Sequence changes in a minibinder for a ThiS family protein

Target, a ThiS family protein from Corynebacterium matruchotii: MMVVFLQLWVVGAKISYTPRLRIWWCIISAMDIHYFAAARAARGLAHERITTTAATLAELVDELGRLPDTGTTDSGLSLAQVLSRCSFLVDGRHANMDTAISAAERVDVLPPFAGG

Starting binder: QSPSRDDKIADMLYEKANEHPDERDEILNAIMDFWNKNPELFSEKGDGKMSLEERKREVKKFFKKNHPEFAEIFADL

Here is the predicted structure of the unmutated complex.
Amino acid sequence: MMVVFLQLWVVGAKISYTPRLRIWWCIISAMDIHYFAAARAARGLAHERITTTAATLAELVDELGRLPDTGTTDSGLSLAQVLSRCSFLVDGRHANMDTAISAAERVDVLPPFAGG
Amino acid sequence: QSPSRDDKIADMLYEKANEHPDERDEILNAIMDFWNKNPELFSEKGDGKMSLEERKREVKKFFKKNHPEFAEIFADL
């Protein structure tokens, strides 16, 4: 992925602004996503490498929810529906939706347990 | 399903998994197996009767019975 027009917000224009240079200022992250249980069933794979411009876990989760459902859960839930109920570990640590993930290397997707 | 976290026990379980990086994913799967098979242990209605220590005991019992390969990991929970 090459271009985000918003390079001025990423870097603060360390050089003169020109349209030809705006793609150099896009923040693109790469990380491994590991899906567990119902999330793995909905996604159809246990893990994948994702390239994203998401800045927060919330943005990443929204992006993941748009990926193709290549598997089927027993409950019939879509990947997006499963993700909306999950807990997430970012680099092994339990994370909130506003957690910054631009430097993250690994995200674990842990579906809800039956609480009660 | 609220993502709320009064989950001191859950955080403890995930931390135990993190202490064993070469088996972490398998331990996480076993933890989720525990949640799925023991939904009543974490009922919110009138649950003031199940203390953190009682929940720890149920975890240890479950792992000894169902996942003995990981039981030692949770023995000093």

Nothing here was measured; every structure and every outcome was computed.

Round 1 tried L28W on the starting binder, the first template. Flag on L28W: a predicted affinity loss. Leu28, in the binder's second helix, had rested against Phe36 on a strand of the target. With tryptophan there, the binder could not be placed reliably, perhaps because the much larger ring did not fit the space. The template kept its leucine.

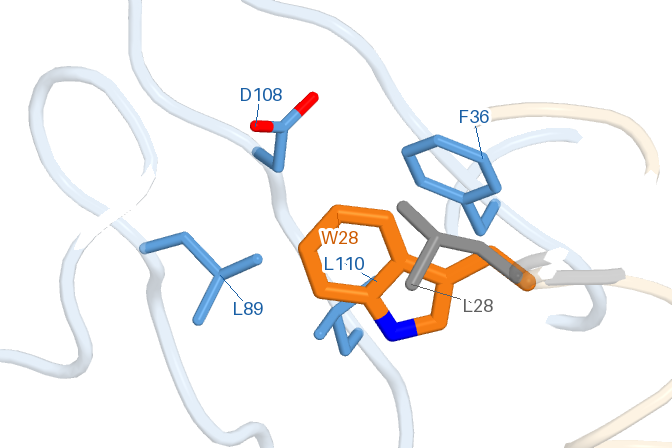
L28W laid onto the earlier pose near target Phe36, Leu89, Asp108 and Leu110, with the old side chain gray, the new one orange and target residues blue. Here and below, any dashes link polar atoms that lie close in one sampled model; only those that persist from model to model count as bonds in the text.

Round 2 made D25T, also in the second helix. As I read the prediction, D25T was a gain for binding. Asp25 had touched target Phe36 and formed a salt bridge with target Arg106, but it also lay near the target's negative Asp108. Thr25 hydrogen-bonded to Arg106 instead. Binder Leu28 gained contact with Asp108, while binder Arg24 lost its salt bridge to that residue. A neutral hydroxyl probably suited this patch of mixed charge because it could engage the arginine without repelling the aspartate. D25T entered the template.

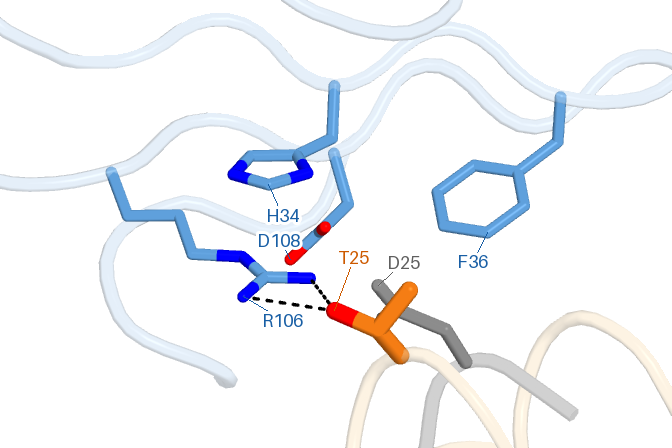
D25T with target His34, Phe36, Arg106 and Asp108.

Round 3 changed the neighboring position. With R24I, the binder was predicted to hold the target far less firmly. Arg24 had been sitting close to the like charge of target Arg106, so removing its charge might have looked harmless, yet the isoleucine variant had no dependable binding mode. The old contacts did not explain a loss this large. The template was unchanged.

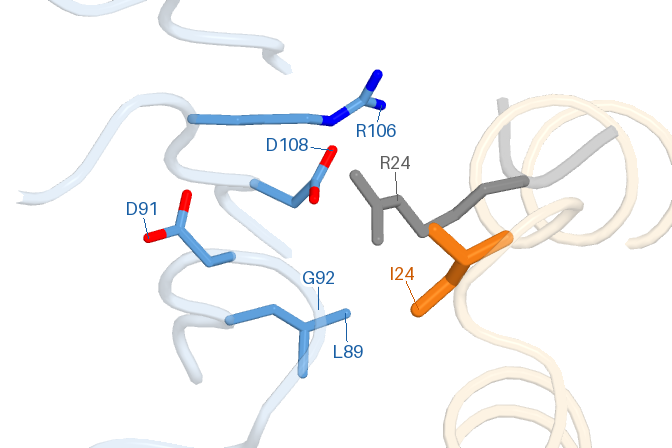
R24I with target Leu89, Asp91, Gly92, Arg106 and Asp108.

Round 4 combined L28R/M32A/E44S in the binder, which greatly weakened predicted binding. In the second helix, Leu28 had been nestled among target Phe36, Leu89, Asp108 and Leu110, and Met32 had lain against Phe36, Ala37 and Leu110. Glu44, in the third helix, had no lasting contact with the target. No trustworthy complex emerged. Putting a charge into a largely hydrophobic patch and trimming the methionine beside it were both plausible causes, but their effects could not be separated. All three changes were dropped.

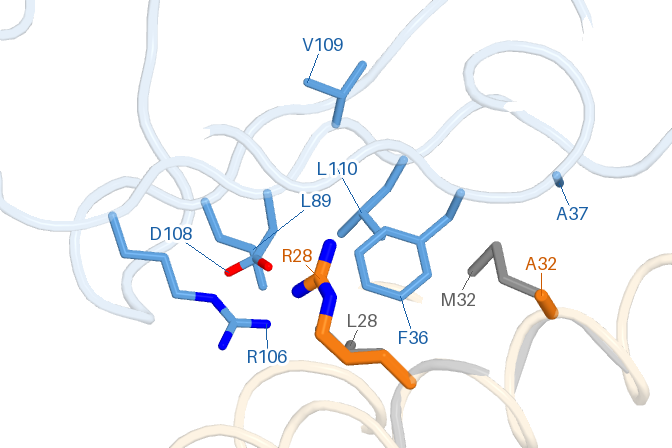
L28R and M32A laid onto the earlier pose near target Phe36, Ala37, Leu89, Arg106, Asp108 and Leu110.

Round 5 brought R24E. It hurt predicted binding badly. Swapping binder Arg24 for glutamate might have turned repulsion from target Arg106 into attraction, but the binder's placement became uncertain. The target's acidic Asp108 was also in this region, although a charge clash could not account for the similar loss with uncharged isoleucine. The reason stayed unclear, and Arg24 stayed in the template.

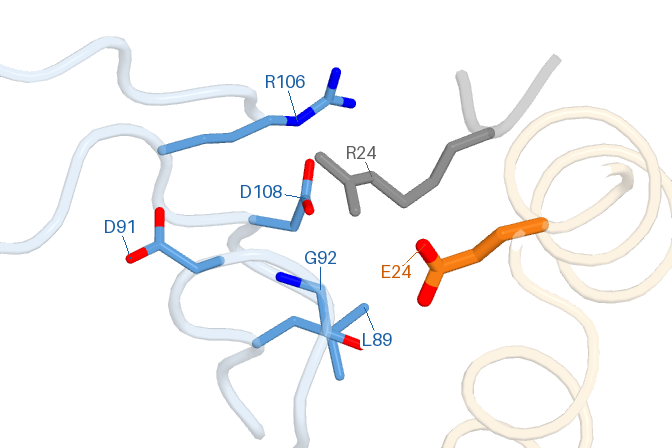
R24E with target Leu89, Asp91, Gly92, Arg106 and Asp108.

Round 6 moved along the second helix. Under N29E, the computed affinity moved upward. Asn29 had leaned on target Phe36. Glu29 kept that contact and added a salt bridge to Arg40, on a helix of the target. The longer, negative side chain apparently reached the arginine without giving up the aromatic ring. N29E was carried forward.

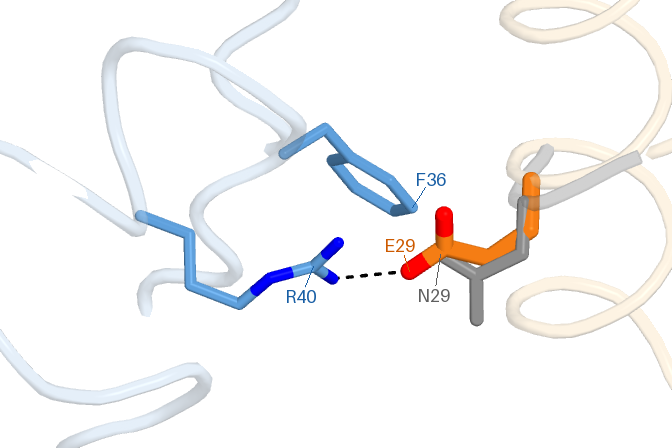
N29E with target Phe36 and Arg40.

Round 7 tried N18D/E29W/K45L. Flag on this set: a large predicted affinity loss. Asn18, in the binder's first helix, had touched Gly92 in a target loop, Glu29 had held the bridge to target Arg40, and Lys45 in the third helix had no regular partner on the target. The variant did not settle into a credible complex. Tryptophan could not form the salt bridge, which may have contributed, but no change was isolated. The template stood.

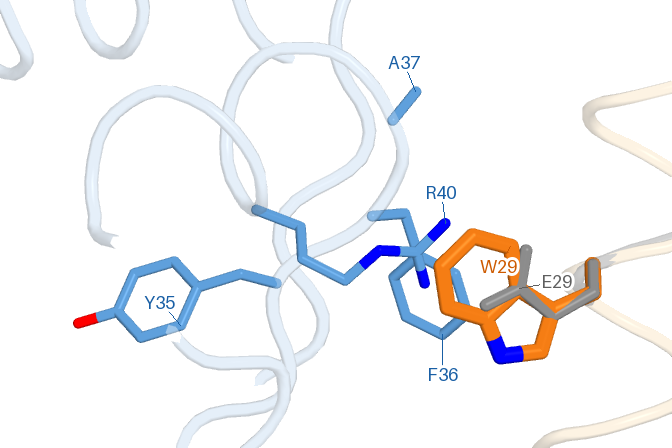
E29W laid onto the earlier pose near target Tyr35, Phe36, Ala37 and Arg40.

Round 8 made N18R alone. The way I saw it, N18R was a gain for modelled binding. Where Asn18 had touched only target Gly92, Arg18 lay along both Gly92 and Arg93. This put two positive charges close together, but the wider contact of the long side chain with the loop seemed to outweigh any repulsion. N18R joined the template.

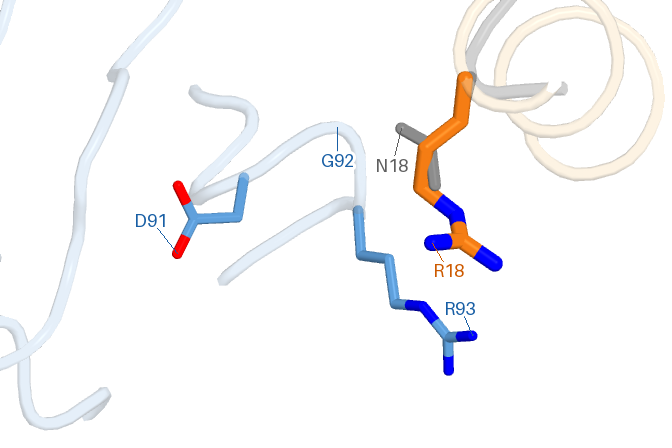
N18R with target Asp91, Gly92 and Arg93.

Round 9 changed two positions in the first helix. With A10R/L13M, the binder was expected to hold the target more firmly. Neither Ala10 nor Leu13 had made a persistent contact. Arg10 just grazed Phe113 in a target loop, and Met13 still had no steady partner. Elsewhere, binder Glu15 gained a salt bridge to target Arg93, and binder Arg18 a hydrogen bond to the backbone of target Asp91. The benefit may thus have been partly indirect, through better seating of the helix, and could not be assigned to either change. Both were kept.

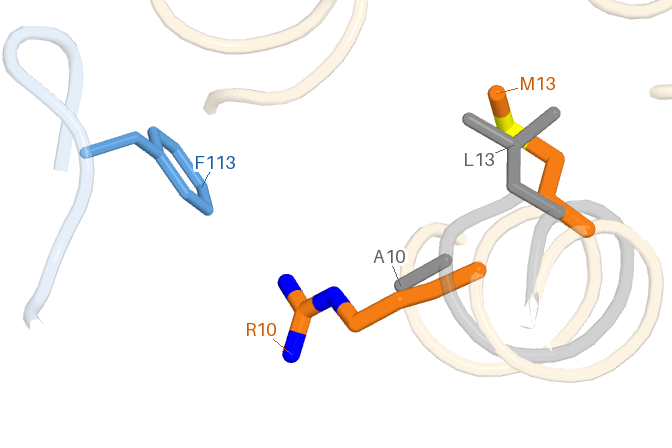
A10R and L13M with target Phe113.

Round 10 put R24H in the binder, which left predicted binding about as it was. Arg24 had by then been lying against target Arg106 despite their like charges. His24, probably mostly neutral, kept the contact without the repulsion. Meanwhile, binder Glu15 lost its bridge to target Arg93, and the hydrogen bond from binder Arg18 moved from the backbone of target Asp91 to that of Gly92. Gains and losses may have cancelled. Histidine was tolerated where isoleucine and glutamate were not, perhaps because it shares arginine's flat, hydrogen-bond-donating end. The template retained Arg24.

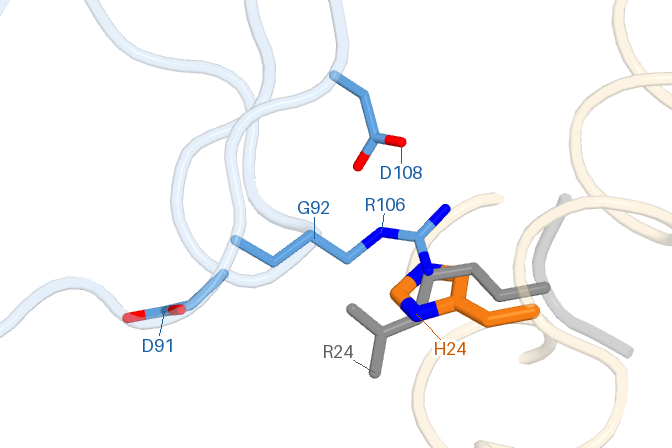
R24H with target Asp91, Gly92, Arg106 and Asp108.

Round 11 turned to M12A/N36E. The pair hurt predicted binding. Position 12, in the first helix, had no stable contact with the target as either methionine or alanine. Asn36, in the second helix, had rested on target Phe113 and hydrogen-bonded to the backbone of target Ala114, whereas Glu36 only brushed Phe113. Losing that hold on the loop was a reasonable explanation, though an effect of M12A on the binder's own fold could not be excluded. Neither change was kept.

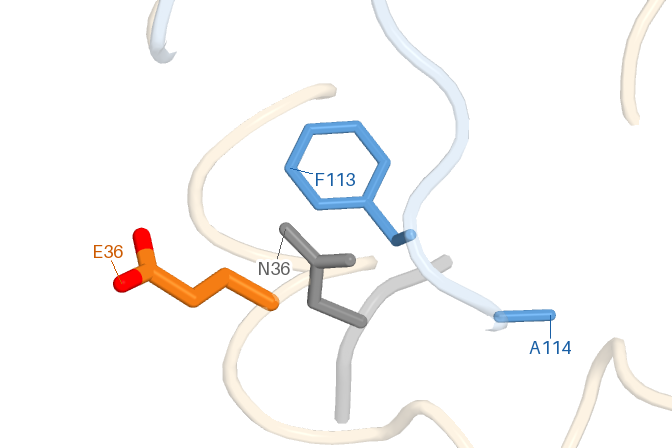
N36E with target Phe113 and Ala114.

Round 12 made three changes in the second helix. Under R24H/M32I/W35V, the predicted affinity rose. His24 again lay against target Arg106. Met32 had contacted target Phe36 and Leu110, and Ile32 kept Phe36 while trading Leu110 for Pro111 in the adjoining loop. Val35 touched target Phe113, as the much larger Trp35 had. The contacts of binder Glu15 and Arg18 changed as in round 10, and binder Asn36 lost touch with Phe113. Since R24H alone had made little difference, the gain probably involved one or both of the compact, branched side chains. All three changes entered the template.

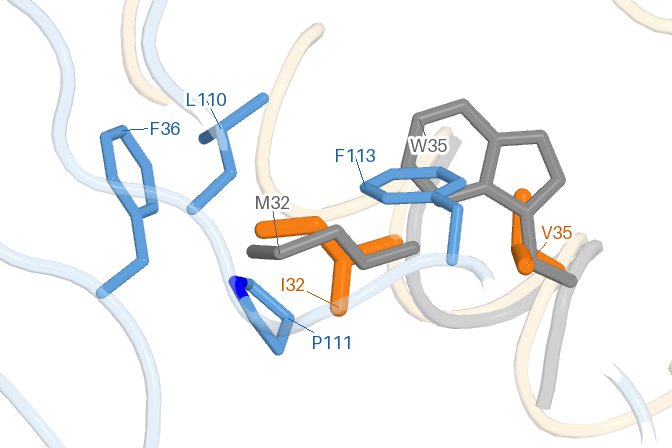
M32I and W35V with target Phe36, Leu110, Pro111 and Phe113.

Round 13 tried N36E by itself. Flag on N36E: little or no change in predicted affinity. In this template, binder Asn36 no longer had a consistent contact, and Glu36 only skimmed target Pro111. Unlike in round 11, there was apparently little to lose at this position, although the different background meant that the earlier loss could not be pinned on M12A. The template kept Asn36.

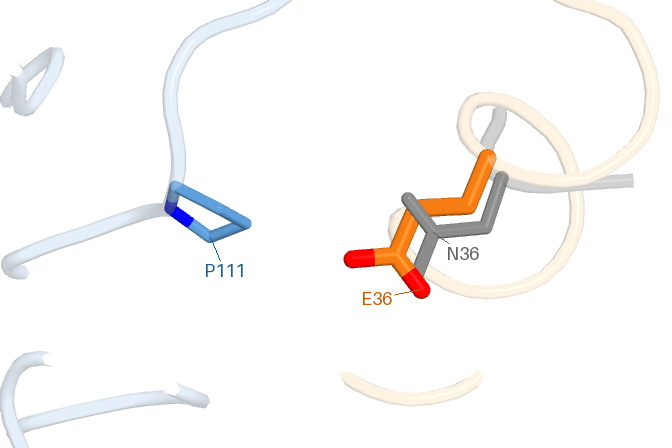
N36E with target Pro111.

Round 14 restored the original residue at binder position 32 with I32M. By my reading, I32M was a loss for predicted binding. Ile32 had sat against target Phe36 and Pro111. Met32 reached Phe36, Leu110 and Phe113, and the binder shifted on the target, so touching more residues did not mean a better fit. This single change showed that isoleucine was favored here in this template, possibly because its shorter, stiffer side chain let the helix seat better. Ile32 stayed.

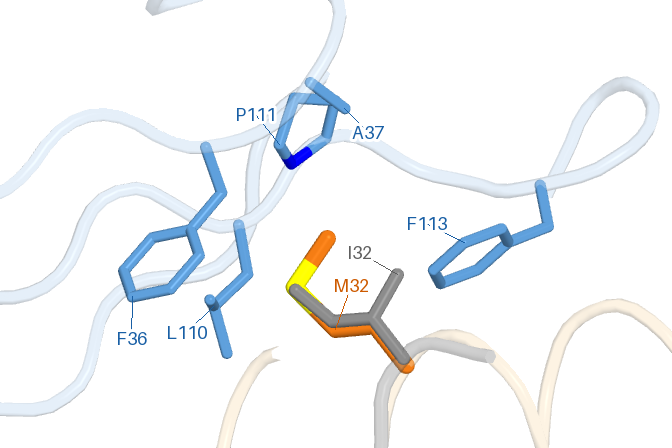
I32M with target Phe36, Ala37, Leu110, Pro111 and Phe113.

Round 15 paired changes in the first and second helices. With R18D/V35L, the binder held the target far less firmly in the prediction. Arg18 had lain along target Gly92 and Arg93 and hydrogen-bonded to the Gly92 backbone, and Val35 had met target Phe113. The variant had no convincing docked position. Aspartate is short and cannot donate that hydrogen bond, and it had also been part of the large loss in round 7. Both rounds included other changes, however, so it remained only a suspect. The template was left alone.

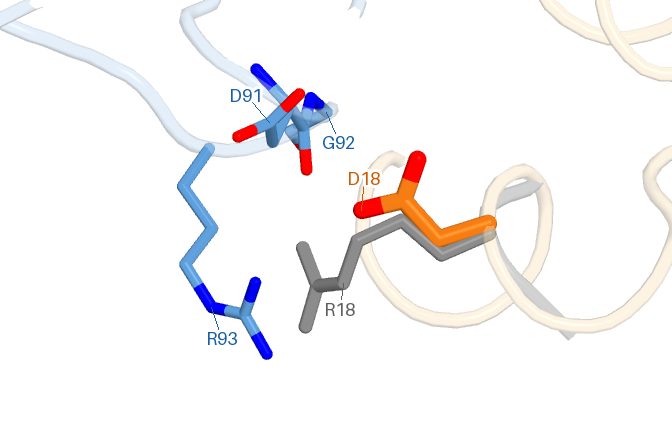
R18D laid onto the earlier pose near target Asp91, Gly92 and Arg93.

Round 16 reversed a charge with E29R in the binder, which sharply weakened modelled binding. Glu29 had touched target Phe36 while pairing with target Arg40. With arginine in its place, no reliable complex was found. The likely cause was a positive charge facing Arg40 where a salt bridge had been, in keeping with the gain from glutamate in round 6. Glu29 was retained.

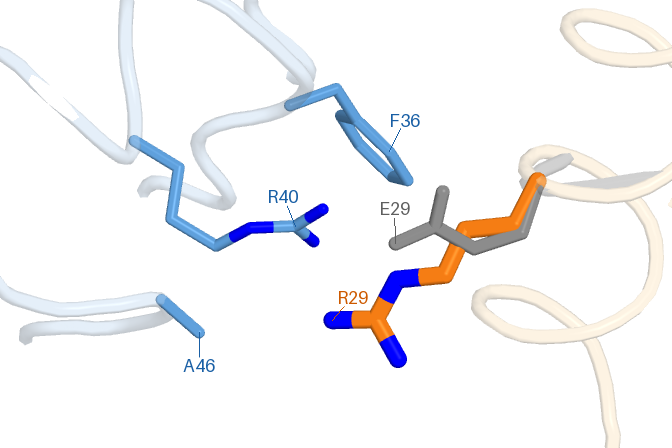
E29R laid onto the earlier pose near target Phe36, Arg40 and Ala46.

Round 17 brought L28E. It did heavy damage to predicted binding. Binder Leu28 had been tucked against target Phe36, Leu89 and Asp108. The variant took up a different pose, in which Glu28 touched Phe36, hydrogen-bonded to the backbone of target Ala37 and formed a salt bridge with target Arg40. The carboxylate was probably unwelcome in the old site, among hydrophobic residues and beside Asp108, and its new polar contacts did not make up for the move. The change was discarded.

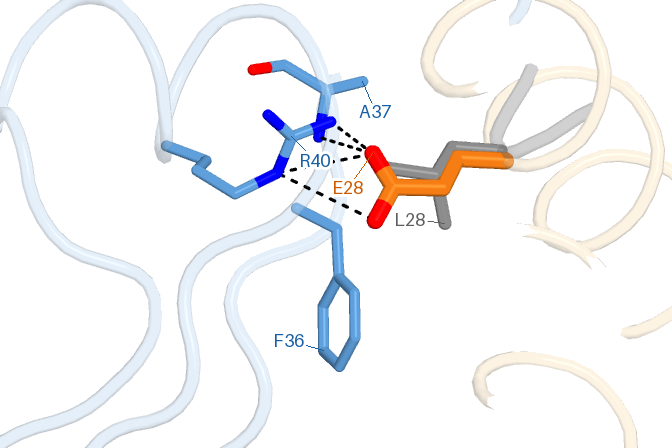
L28E with target Phe36, Ala37 and Arg40, the old binder laid onto the new pose.

The best design overall was the template from round 12, carrying A10R/L13M/N18R/R24H/D25T/N29E/M32I/W35V. Its predicted binding was far better than that of the starting binder, and its interface was modelled with confidence.

Final binder: QSPSRDDKIRDMMYEKAREHPDEHTEILEAIIDFVNKNPELFSEKGDGKMSLEERKREVKKFFKKNHPEFAEIFADL

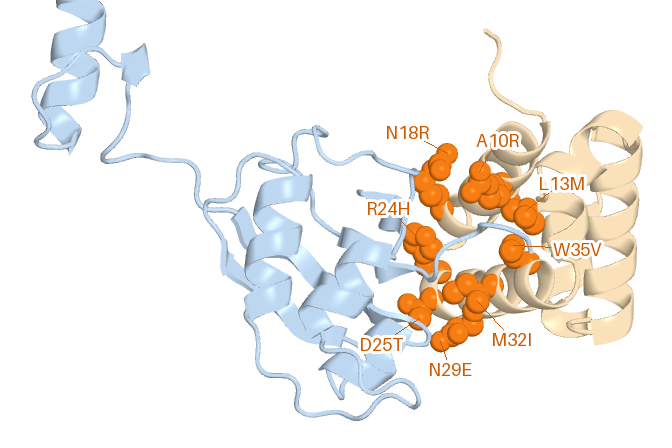
The whole final complex, with the target pale blue, the binder pale orange and side chains that differ from the start as orange spheres.

For this target, the predictions favored a binder that covered the hydrophobic strand surface around target Phe36, Leu89 and Leu110 with well-fitted side chains. Binder position 28 did best as leucine, and position 32 did better as isoleucine than as methionine. Binder Tyr14, never varied, lay on target Leu89 and Leu110. Binder Val35 and Arg10 met target Phe113, though neither was tested alone.

Around that center, the predictions favored glutamate at binder position 29 to pair with target Arg40, a neutral threonine at 25 to hydrogen-bond to target Arg106, histidine or arginine at 24 beside the same residue, and a long arginine at 18 along the target's Gly92 and Arg93 loop. They argued against a bulky ring or an acid at 28, a positive charge at 29, and isoleucine or glutamate at 24. Arginine at 28, tryptophan at 29, alanine at 32, leucine at 35 and aspartate at 18 appeared only in combinations with large predicted losses, so the case against each was less certain.